Designing a minibinder for an N-acetyltransferase domain-containing protein

The target is an N-acetyltransferase domain-containing protein from Thermoprotei.

Target sequence: MIKIIATFYFLRKMSKLSVQVEIKPINLENFEKIPLPCRSCIYWENPALFNEKLPEDDRIEIKKEWYRKTLNNYGICGKILFFRGQPVGYTKFAPPKYFRRLNDYDEKWLNELSEKIVFITCLYIKNSYRRKGFGSLLLKEIINELREREVKEVYTYARLGNPNNPSGPLSFWLKNGFTIVDLKVSGFPLVKKII

Starting binder sequence: MSEAEKILELLRRLLEILQKSGEEGYEELIERLIEALEAFENGDREKFIELLEIVAENAPPEYKAEFSELIKSAKSLTEEEFREFLEKLQSR

Predicted complex (target, then binder):
Amino acid sequence: MIKIIATFYFLRKMSKLSVQVEIKPINLENFEKIPLPCRSCIYWENPALFNEKLPEDDRIEIKKEWYRKTLNNYGICGKILFFRGQPVGYTKFAPPKYFRRLNDYDEKWLNELSEKIVFITCLYIKNSYRRKGFGSLLLKEIINELREREVKEVYTYARLGNPNNPSGPLSFWLKNGFTIVDLKVSGFPLVKKII
Amino acid sequence: MSEAEKILELLRRLLEILQKSGEEGYEELIERLIEALEAFENGDREKFIELLEIVAENAPPEYKAEFSELIKSAKSLTEEEFREFLEKLQSR
Repeated sequence: MIKIIATFYFLRKMSKLSVQVEIKPINLENFEKIPLPCRSCIYWENPALFNEKLPEDDRIEIKKEWYRKTLNNYGICGKILFFRGQPVGYTKFAPPKYFRRLNDYDEKWLNELSEKIVFITCLYIKNSYRRKGFGSLLLKEIINELREREVKEVYTYARLGNPNNPSGPLSFWLKNGFTIVDLKVSGFPLVKKII
Repeated sequence: MSEAEKILELLRRLLEILQKSGEEGYEELIERLIEALEAFENGDREKFIELLEIVAENAPPEYKAEFSELIKSAKSLTEEEFREFLEKLQSR
């Protein structure tokens, strides 16, 4: 009796949390809602300019231009998770050719032109909102979106040993059905999910 | 071998077992290893070792020697060495 009541309360609490969540695709109108520091981060988009340590406003404009081009050439490539109207999560995903940084991880990505293969480069949840299931909700929404677009494989480089990694630790990806593809990059296992 | 190198070798062995188990479809083994990996990622050395020992007890015979070696490696590290290595990883 008590275990049944506690289980029901837990399930009802999880359902209530999900109702207060809204996940929106990123466009140029809501780009400014991307949480910092993600809005100014160009690590994946532009390695050369990332190394130059430009002012924040310049980096934000570079990221916005990346979104303008990628939205035009590919389509939806990012989502913002809102909790009670507050932007608390961010994700970015696209075929490998849209992420110049991937060549630094493995040269094979230089020649990967298929739009049936998508890389998730960011899956960020604000620190105070972590370990509440928001990362899994955001990931499920990405997978559903990509499945509808007939994507076949979804990849990411997990980060080993850092539970505060913005893109989620390795155990997070494995719990969500990703499997290890290779271990070529020390500390950054390549994982994939066939969808 | 330095403490950092010992921890990196331990991780490499663990991830290789996870990859191989996934290719072979050992779902229960994979699930328990993911729990151990989570304990490792949280810096909980004792939980990590406890979970590895449980896994080794029920593992297919071909994995038992690998788990024995992995457990021995984890036990050769002090709690402070384990925590300090993970803190360095987390600060990057």

Every structure and binding outcome described here is a computed prediction, not a measurement.

The first variant swaps E38->R in the binder's second helix, and computed binding goes down sharply. E38 forms a salt bridge with the target's K175, whereas the variant cannot be placed reliably on the target. Arginine puts a positive charge opposite the lysine, which probably replaces attraction with repulsion.

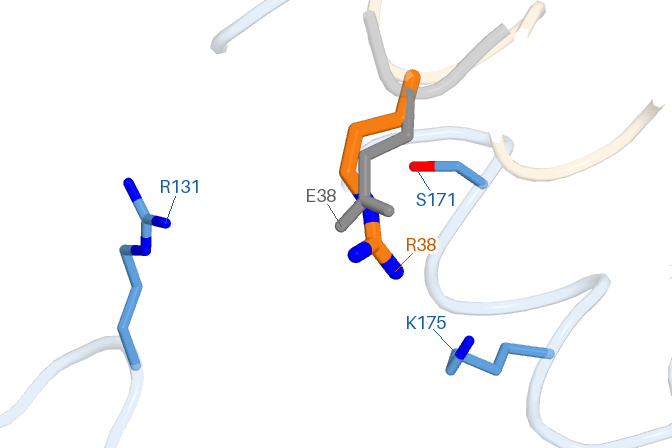
E38->R is shown near the target's R131, S171 and K175, with the old side chain gray, the new one orange and target residues blue. Here and below, any dashes link polar atoms that lie close in one sampled model; a bond that most other predictions lack is treated as absent in the text.

L15->Y, in the first helix, is predicted to be very harmful. The leucine nestles against the target's L160, L170, I180 and L183, and with tyrosine the model finds no convincing arrangement of the two proteins. A rigid ring with a polar tip likely fits poorly in this hydrophobic patch.

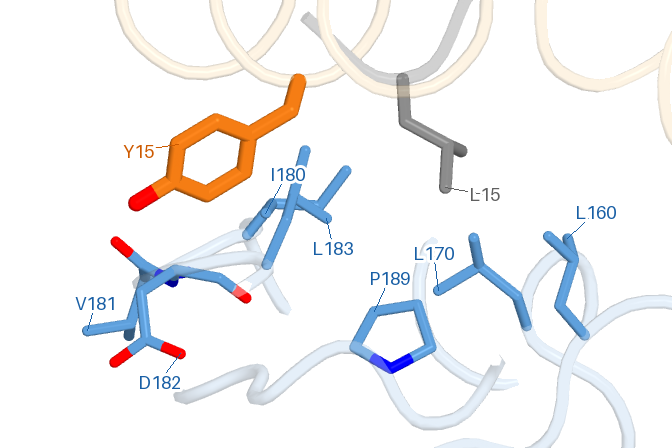
L15->Y is overlaid on the earlier pose, near the target's L160, L170, I180 and L183.

One turn along that helix, Q19->W is expected to hurt badly. The glutamine rests on the target's I180 and hydrogen bonds to the backbone of V181. With tryptophan the binder's position becomes uncertain, perhaps because the large ring is hard to accommodate against this target strand.

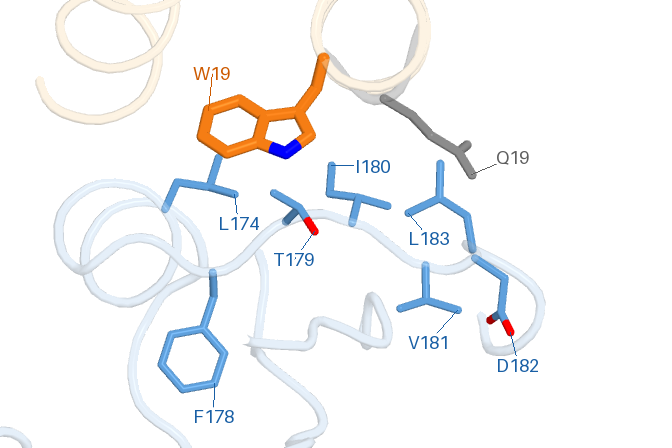
Q19->W is shown beside the target strand that includes I180 and V181.

The pair Q19->E and E41->D is computed to be strongly unfavorable, and no dependable complex emerges. In the starting design, the binder's E41 hydrogen bonds to the backbone of the target's L170 and S171 and to the S171 side chain. Aspartate may be too short to reach them, while glutamate at 19 lacks glutamine's hydrogen bond donor. Either swap could be responsible.

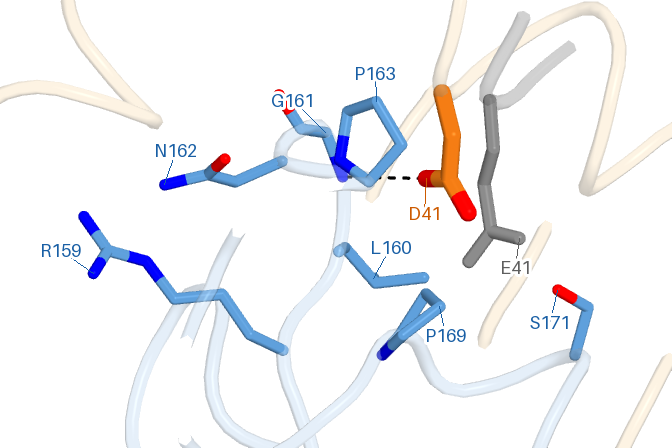
E41->D is shown with nearby target residues, including R159, P169 and S171.

With L37->M in the second helix, computed binding falls steeply. L37 lies against the target's L170 and S171, and the methionine variant has no well-defined place on the target. Both side chains are hydrophobic, so the result suggests that leucine's branched shape matters too.

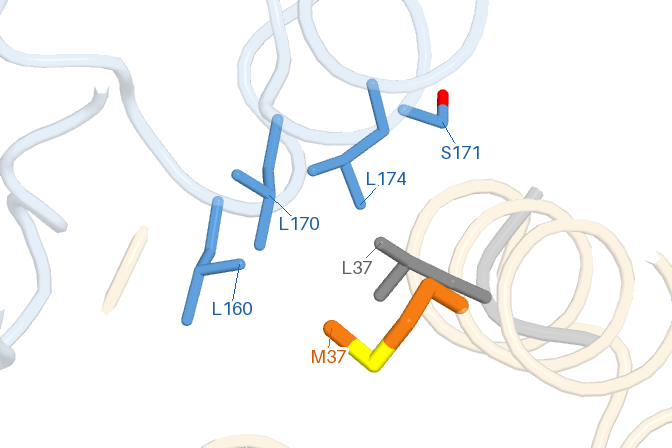
L37->M is shown among the target's L160, L170, S171 and L174.

Q90->G, near the end of the binder's fifth helix, is predicted to be helpful. The glutamine leans on the target's N162, while the glycine only grazes N165 and F188. The gains come in the second helix, where I34 now contacts the target's S171, and E41 presses against P169 and S171. Removing the side chain may let the binder seat itself better. This variant becomes the best design so far.

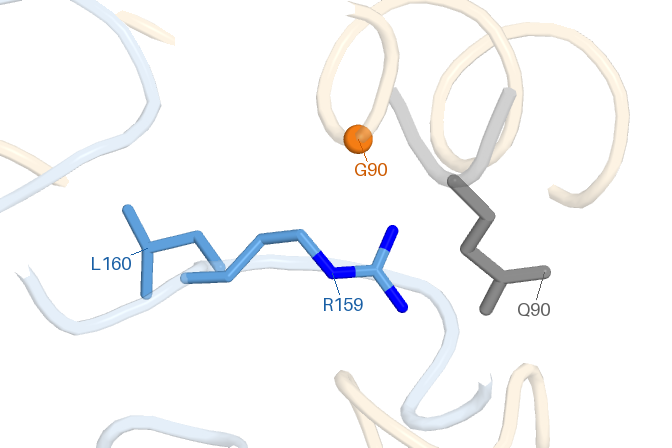
Q90->G is shown near the target's R159 and L160, with the old binder overlaid on the new pose.

On this new background, Q19->S is expected to hurt considerably. Here Q19 hydrogen bonds to the backbone of the target's I180, but serine makes no lasting contact, and the binder's I34 also loses touch with the target's S171. These losses may contribute, although they do not establish the cause.

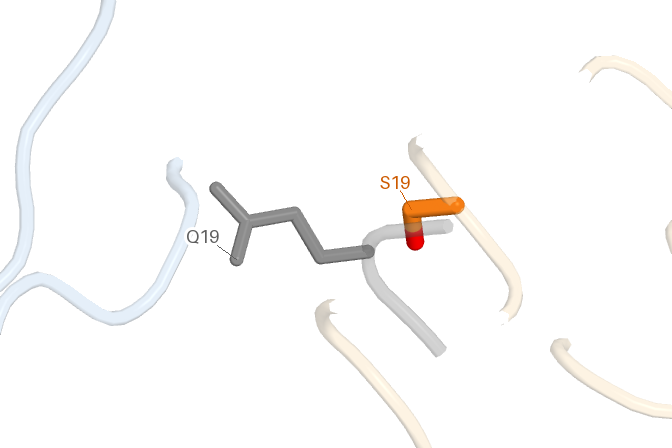
Q19->S is shown with the old binder overlaid on the new pose, and no target residue lies close enough to be drawn.

Combining E38->W with R92->L sends computed binding far down. In the best design so far, E38 pairs with the target's K175, and R92, the binder's last residue, rests on the target's Y43 and F188 and hydrogen bonds to S167. The variant cannot be docked with any certainty. Both swaps remove a charged group that has a polar partner, and their effects cannot be separated.

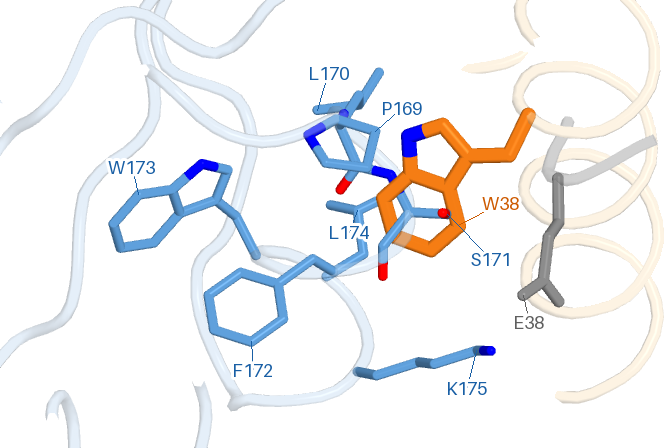
E38->W is overlaid on the earlier pose, beside the target's residues P169 to K175.

Q19->G together with L86->V is computed to be favorable. Glycine gives up the hydrogen bond to the target's I180 and makes no stable contact. In the fifth helix, L86 sits against the target's G161, whereas V86 forms a backbone-to-backbone hydrogen bond with N162, as the binder's L89 now does too. The smaller valine may let the two backbones approach, but neither swap is tested alone, so the credit belongs to the pair. Evidently the Q19 hydrogen bond is dispensable in this setting. Both swaps join Q90->G in the best design so far.

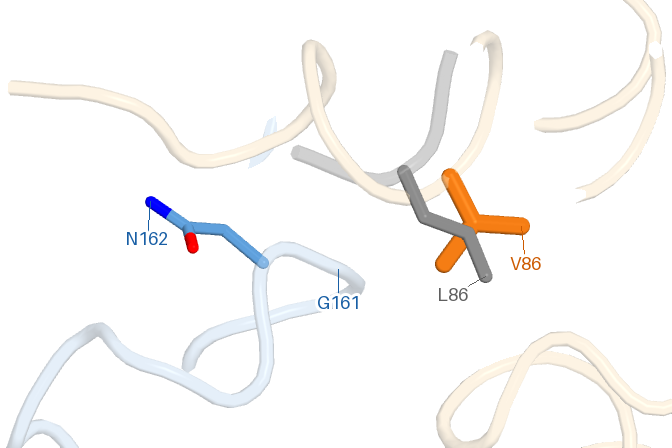
L86->V is shown next to the target's G161 and N162.

E16->M, in the first helix, is predicted to be harmful. The glutamate has no persistent partner on the target, while methionine reaches the target's I180. An added hydrophobic contact would ordinarily look like a gain, so the contacts do not explain this outcome.

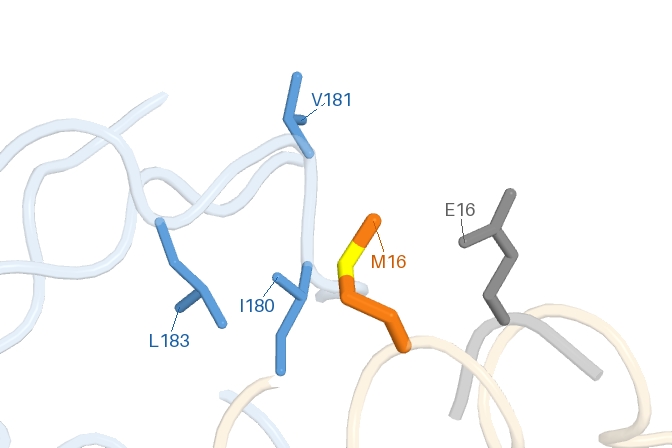
E16->M is shown near the target's I180, V181 and L183, with the old binder overlaid on the new pose.

Computed binding drops a long way with L89->F in the fifth helix. Like leucine, phenylalanine lies against the target's L160 and G187 and keeps the backbone hydrogen bond with N162. The unchanged contacts offer no explanation, though the larger ring may fit less comfortably between these target loops.

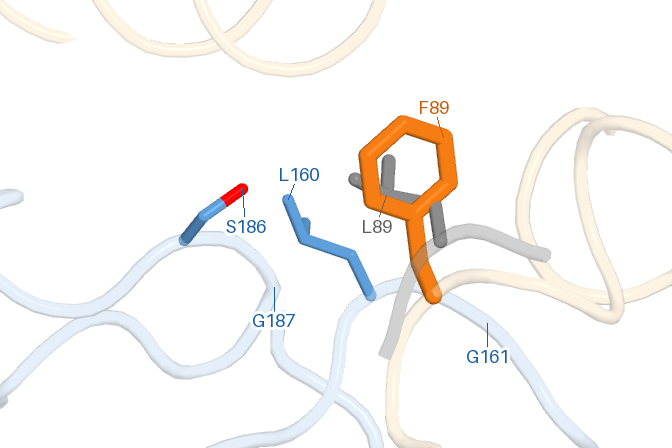
L89->F is shown among the target's L160, G161, S186 and G187.

L37->G is computed to be highly unfavorable. It removes the side chain that covers the target's L170 and S171, and the model can no longer settle on a binding position. Glycine probably leaves a gap and may also weaken the helix. Taken with the methionine result, this points to a need for a close fit at 37.

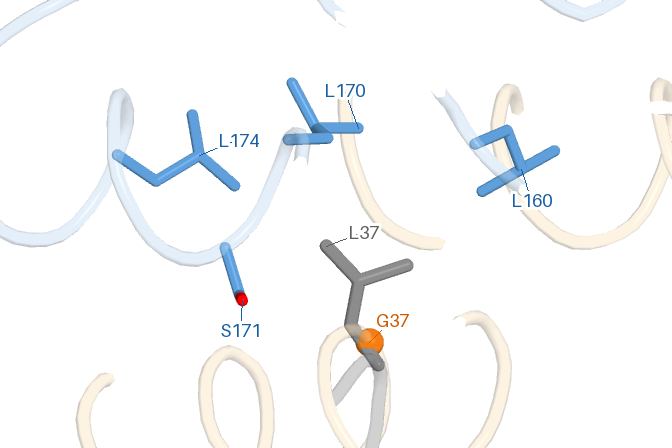
L37->G is overlaid on the earlier pose, near the target's L160, L170, S171 and L174.

Making E38->N and R92->M together is expected to hurt a great deal. In the best design so far, E38 forms salt bridges with the target's R131 and K175, but asparagine merely brushes S171. R92 rests on the target's Y43 and F188 and hydrogen bonds to Y105 and S167, while methionine lies against Y105 and F188 without those bonds. The binder's L89 also loses its backbone bond with the target's N162.

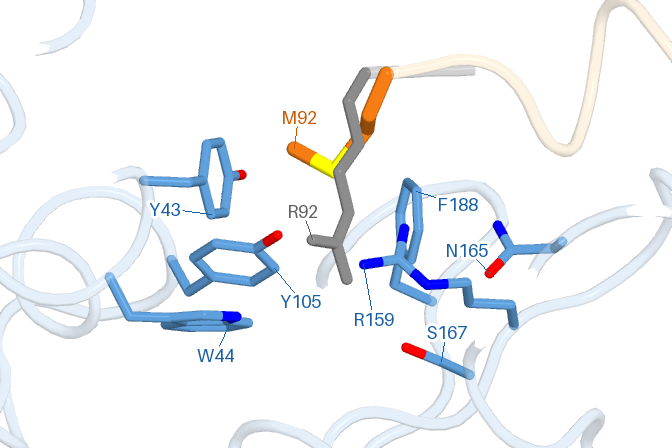
R92->M is shown among target residues that include Y43, Y105, S167 and F188.

E38->N on its own is predicted to be harmful, though less so than the pair. Again the salt bridges with the target's R131 and K175 give way to a glancing contact with S171, which supports the idea that a negative charge suits position 38. The milder drop suggests that R92->M adds a cost of its own in the pair, plausibly through its lost hydrogen bonds.

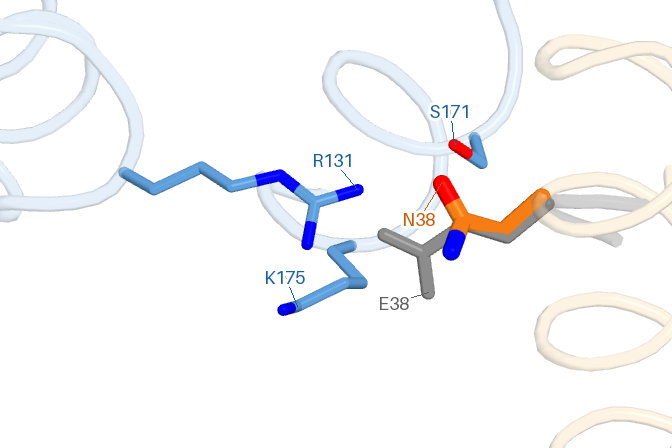
E38->N is shown facing the target's R131, S171 and K175.

With the neighboring swaps L37->F and E38->I, computed binding goes down heavily. The original residues supply the close fit on the target's L170 and S171 and the salt bridges with R131 and K175, and without them no credible complex is predicted. Altered shape and lost charge are both likely causes, and this variant cannot tell them apart.

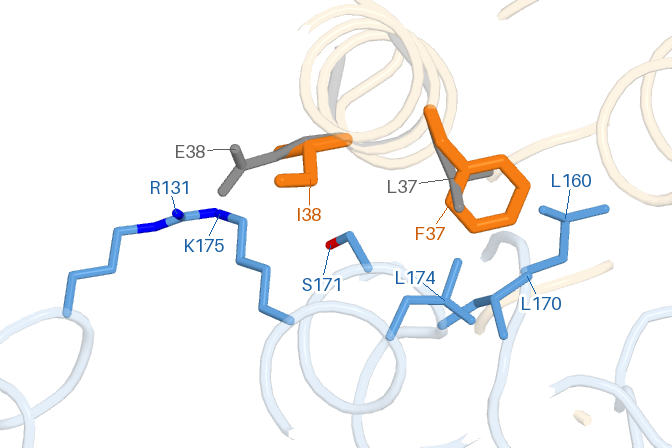
L37->F and E38->I are overlaid on the earlier pose, near the target's R131, L170, S171 and K175.

F40->M, also in the second helix, is expected to hurt. Both side chains contact the target's L160, but in the variant the binder's L89 loses its backbone hydrogen bond with the target's N162. The rigid ring may support this part of the interface better than a flexible chain does.

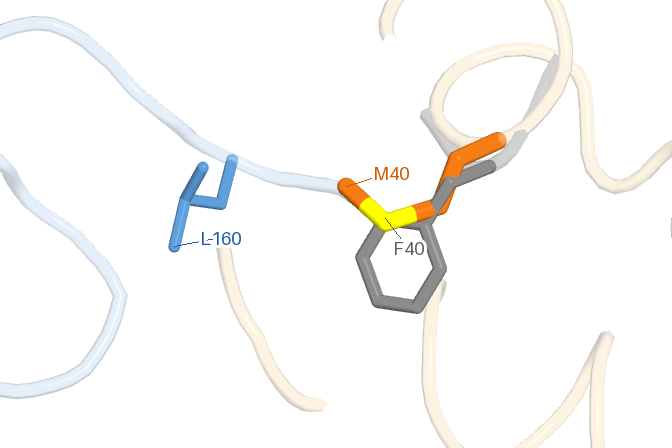
F40->M is shown beside the target's L160.

L89->Y is computed to be markedly unfavorable. Tyrosine retains leucine's contacts with the target's L160 and G187 and the backbone bond with N162, so once more the contacts do not account for the drop. Because phenylalanine fares similarly, the aromatic bulk is a likelier cause than the hydroxyl group.

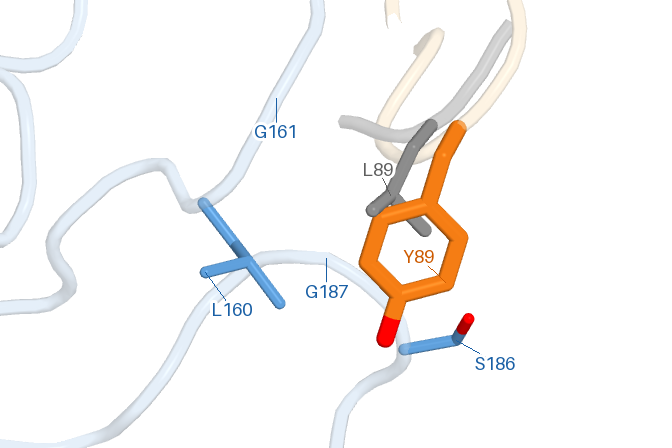
L89->Y is shown with the target's L160, G161, S186 and G187.

With R12->L in the first helix, computed binding goes up. Arginine only skims the target's L183, while leucine settles against both L160 and L183, plausibly a better match for this nonpolar surface. The binder also shifts. Its E16 now contacts the target's I180, and its K20 rests on the target's V181 and hydrogen bonds to that residue's backbone. In exchange, V86 and L89 lose their backbone bonds with the target's N162, and R92 leaves the target's Y43. The swap is kept.

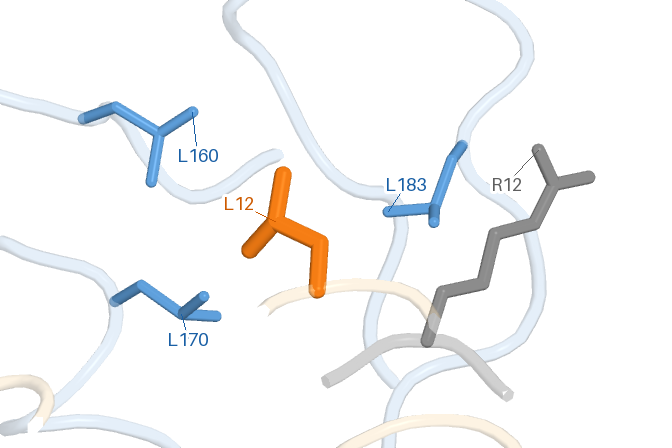
R12->L is shown near the target's L160, L170 and L183, with the old binder overlaid on the new pose.

The best design overall carries R12->L, Q19->G, L86->V and Q90->G. It is predicted to bind far better than the starting design, and its interface is modelled with confidence.

Final binder sequence: MSEAEKILELLLRLLEILGKSGEEGYEELIERLIEALEAFENGDREKFIELLEIVAENAPPEYKAEFSELIKSAKSLTEEEFREFVEKLGSR

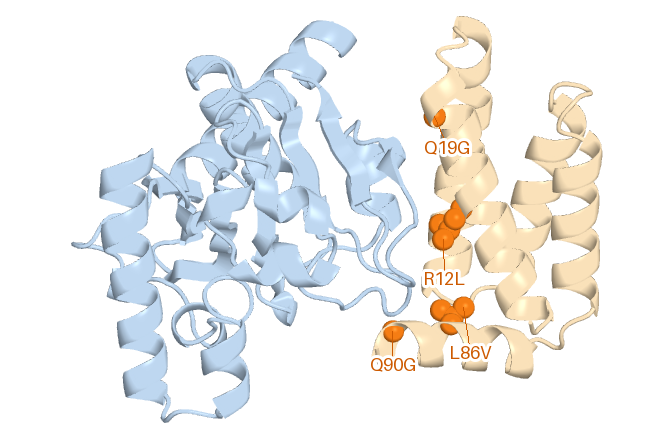
The whole final complex is shown with the target pale blue, the binder pale orange and the side chains that differ from the start as orange spheres.

For this target, the predictions favor a closely fitting hydrophobic center bordered by specific polar contacts. On the binder's first helix, leucines at 8, 12 and 15 cover the target's L160, L183 and L174, while E16 and K20 meet the target strand at I180 and V181. On the second helix, I34 lies against the target's S171, L174 and K175, and L37 against L170 and S171. Position 38 favors glutamate opposite the target's K175, and E41 supplies hydrogen bonds at the target's L170 and S171, although it is never changed alone.

Toward the binder's end, the predictions favor leucine at 89, glycine at 90 and arginine at 92, which in the best design hydrogen bonds to the target's S186 and the backbone of R159. Glycine at 19 and valine at 86 are supported only as a pair. The backbone bonds to the target's N162 appear negotiable, since the best design does without them.

The predictions argue against removing or reversing the charge at 38, changing the shape of L37, placing aromatic rings at 15, 19 or 89, and using serine at 19 or methionine at 16 or 40. Added bulk or an extra contact is no guarantee of better computed binding, which improves here with smaller side chains and a leucine placed against the target's hydrophobic patch.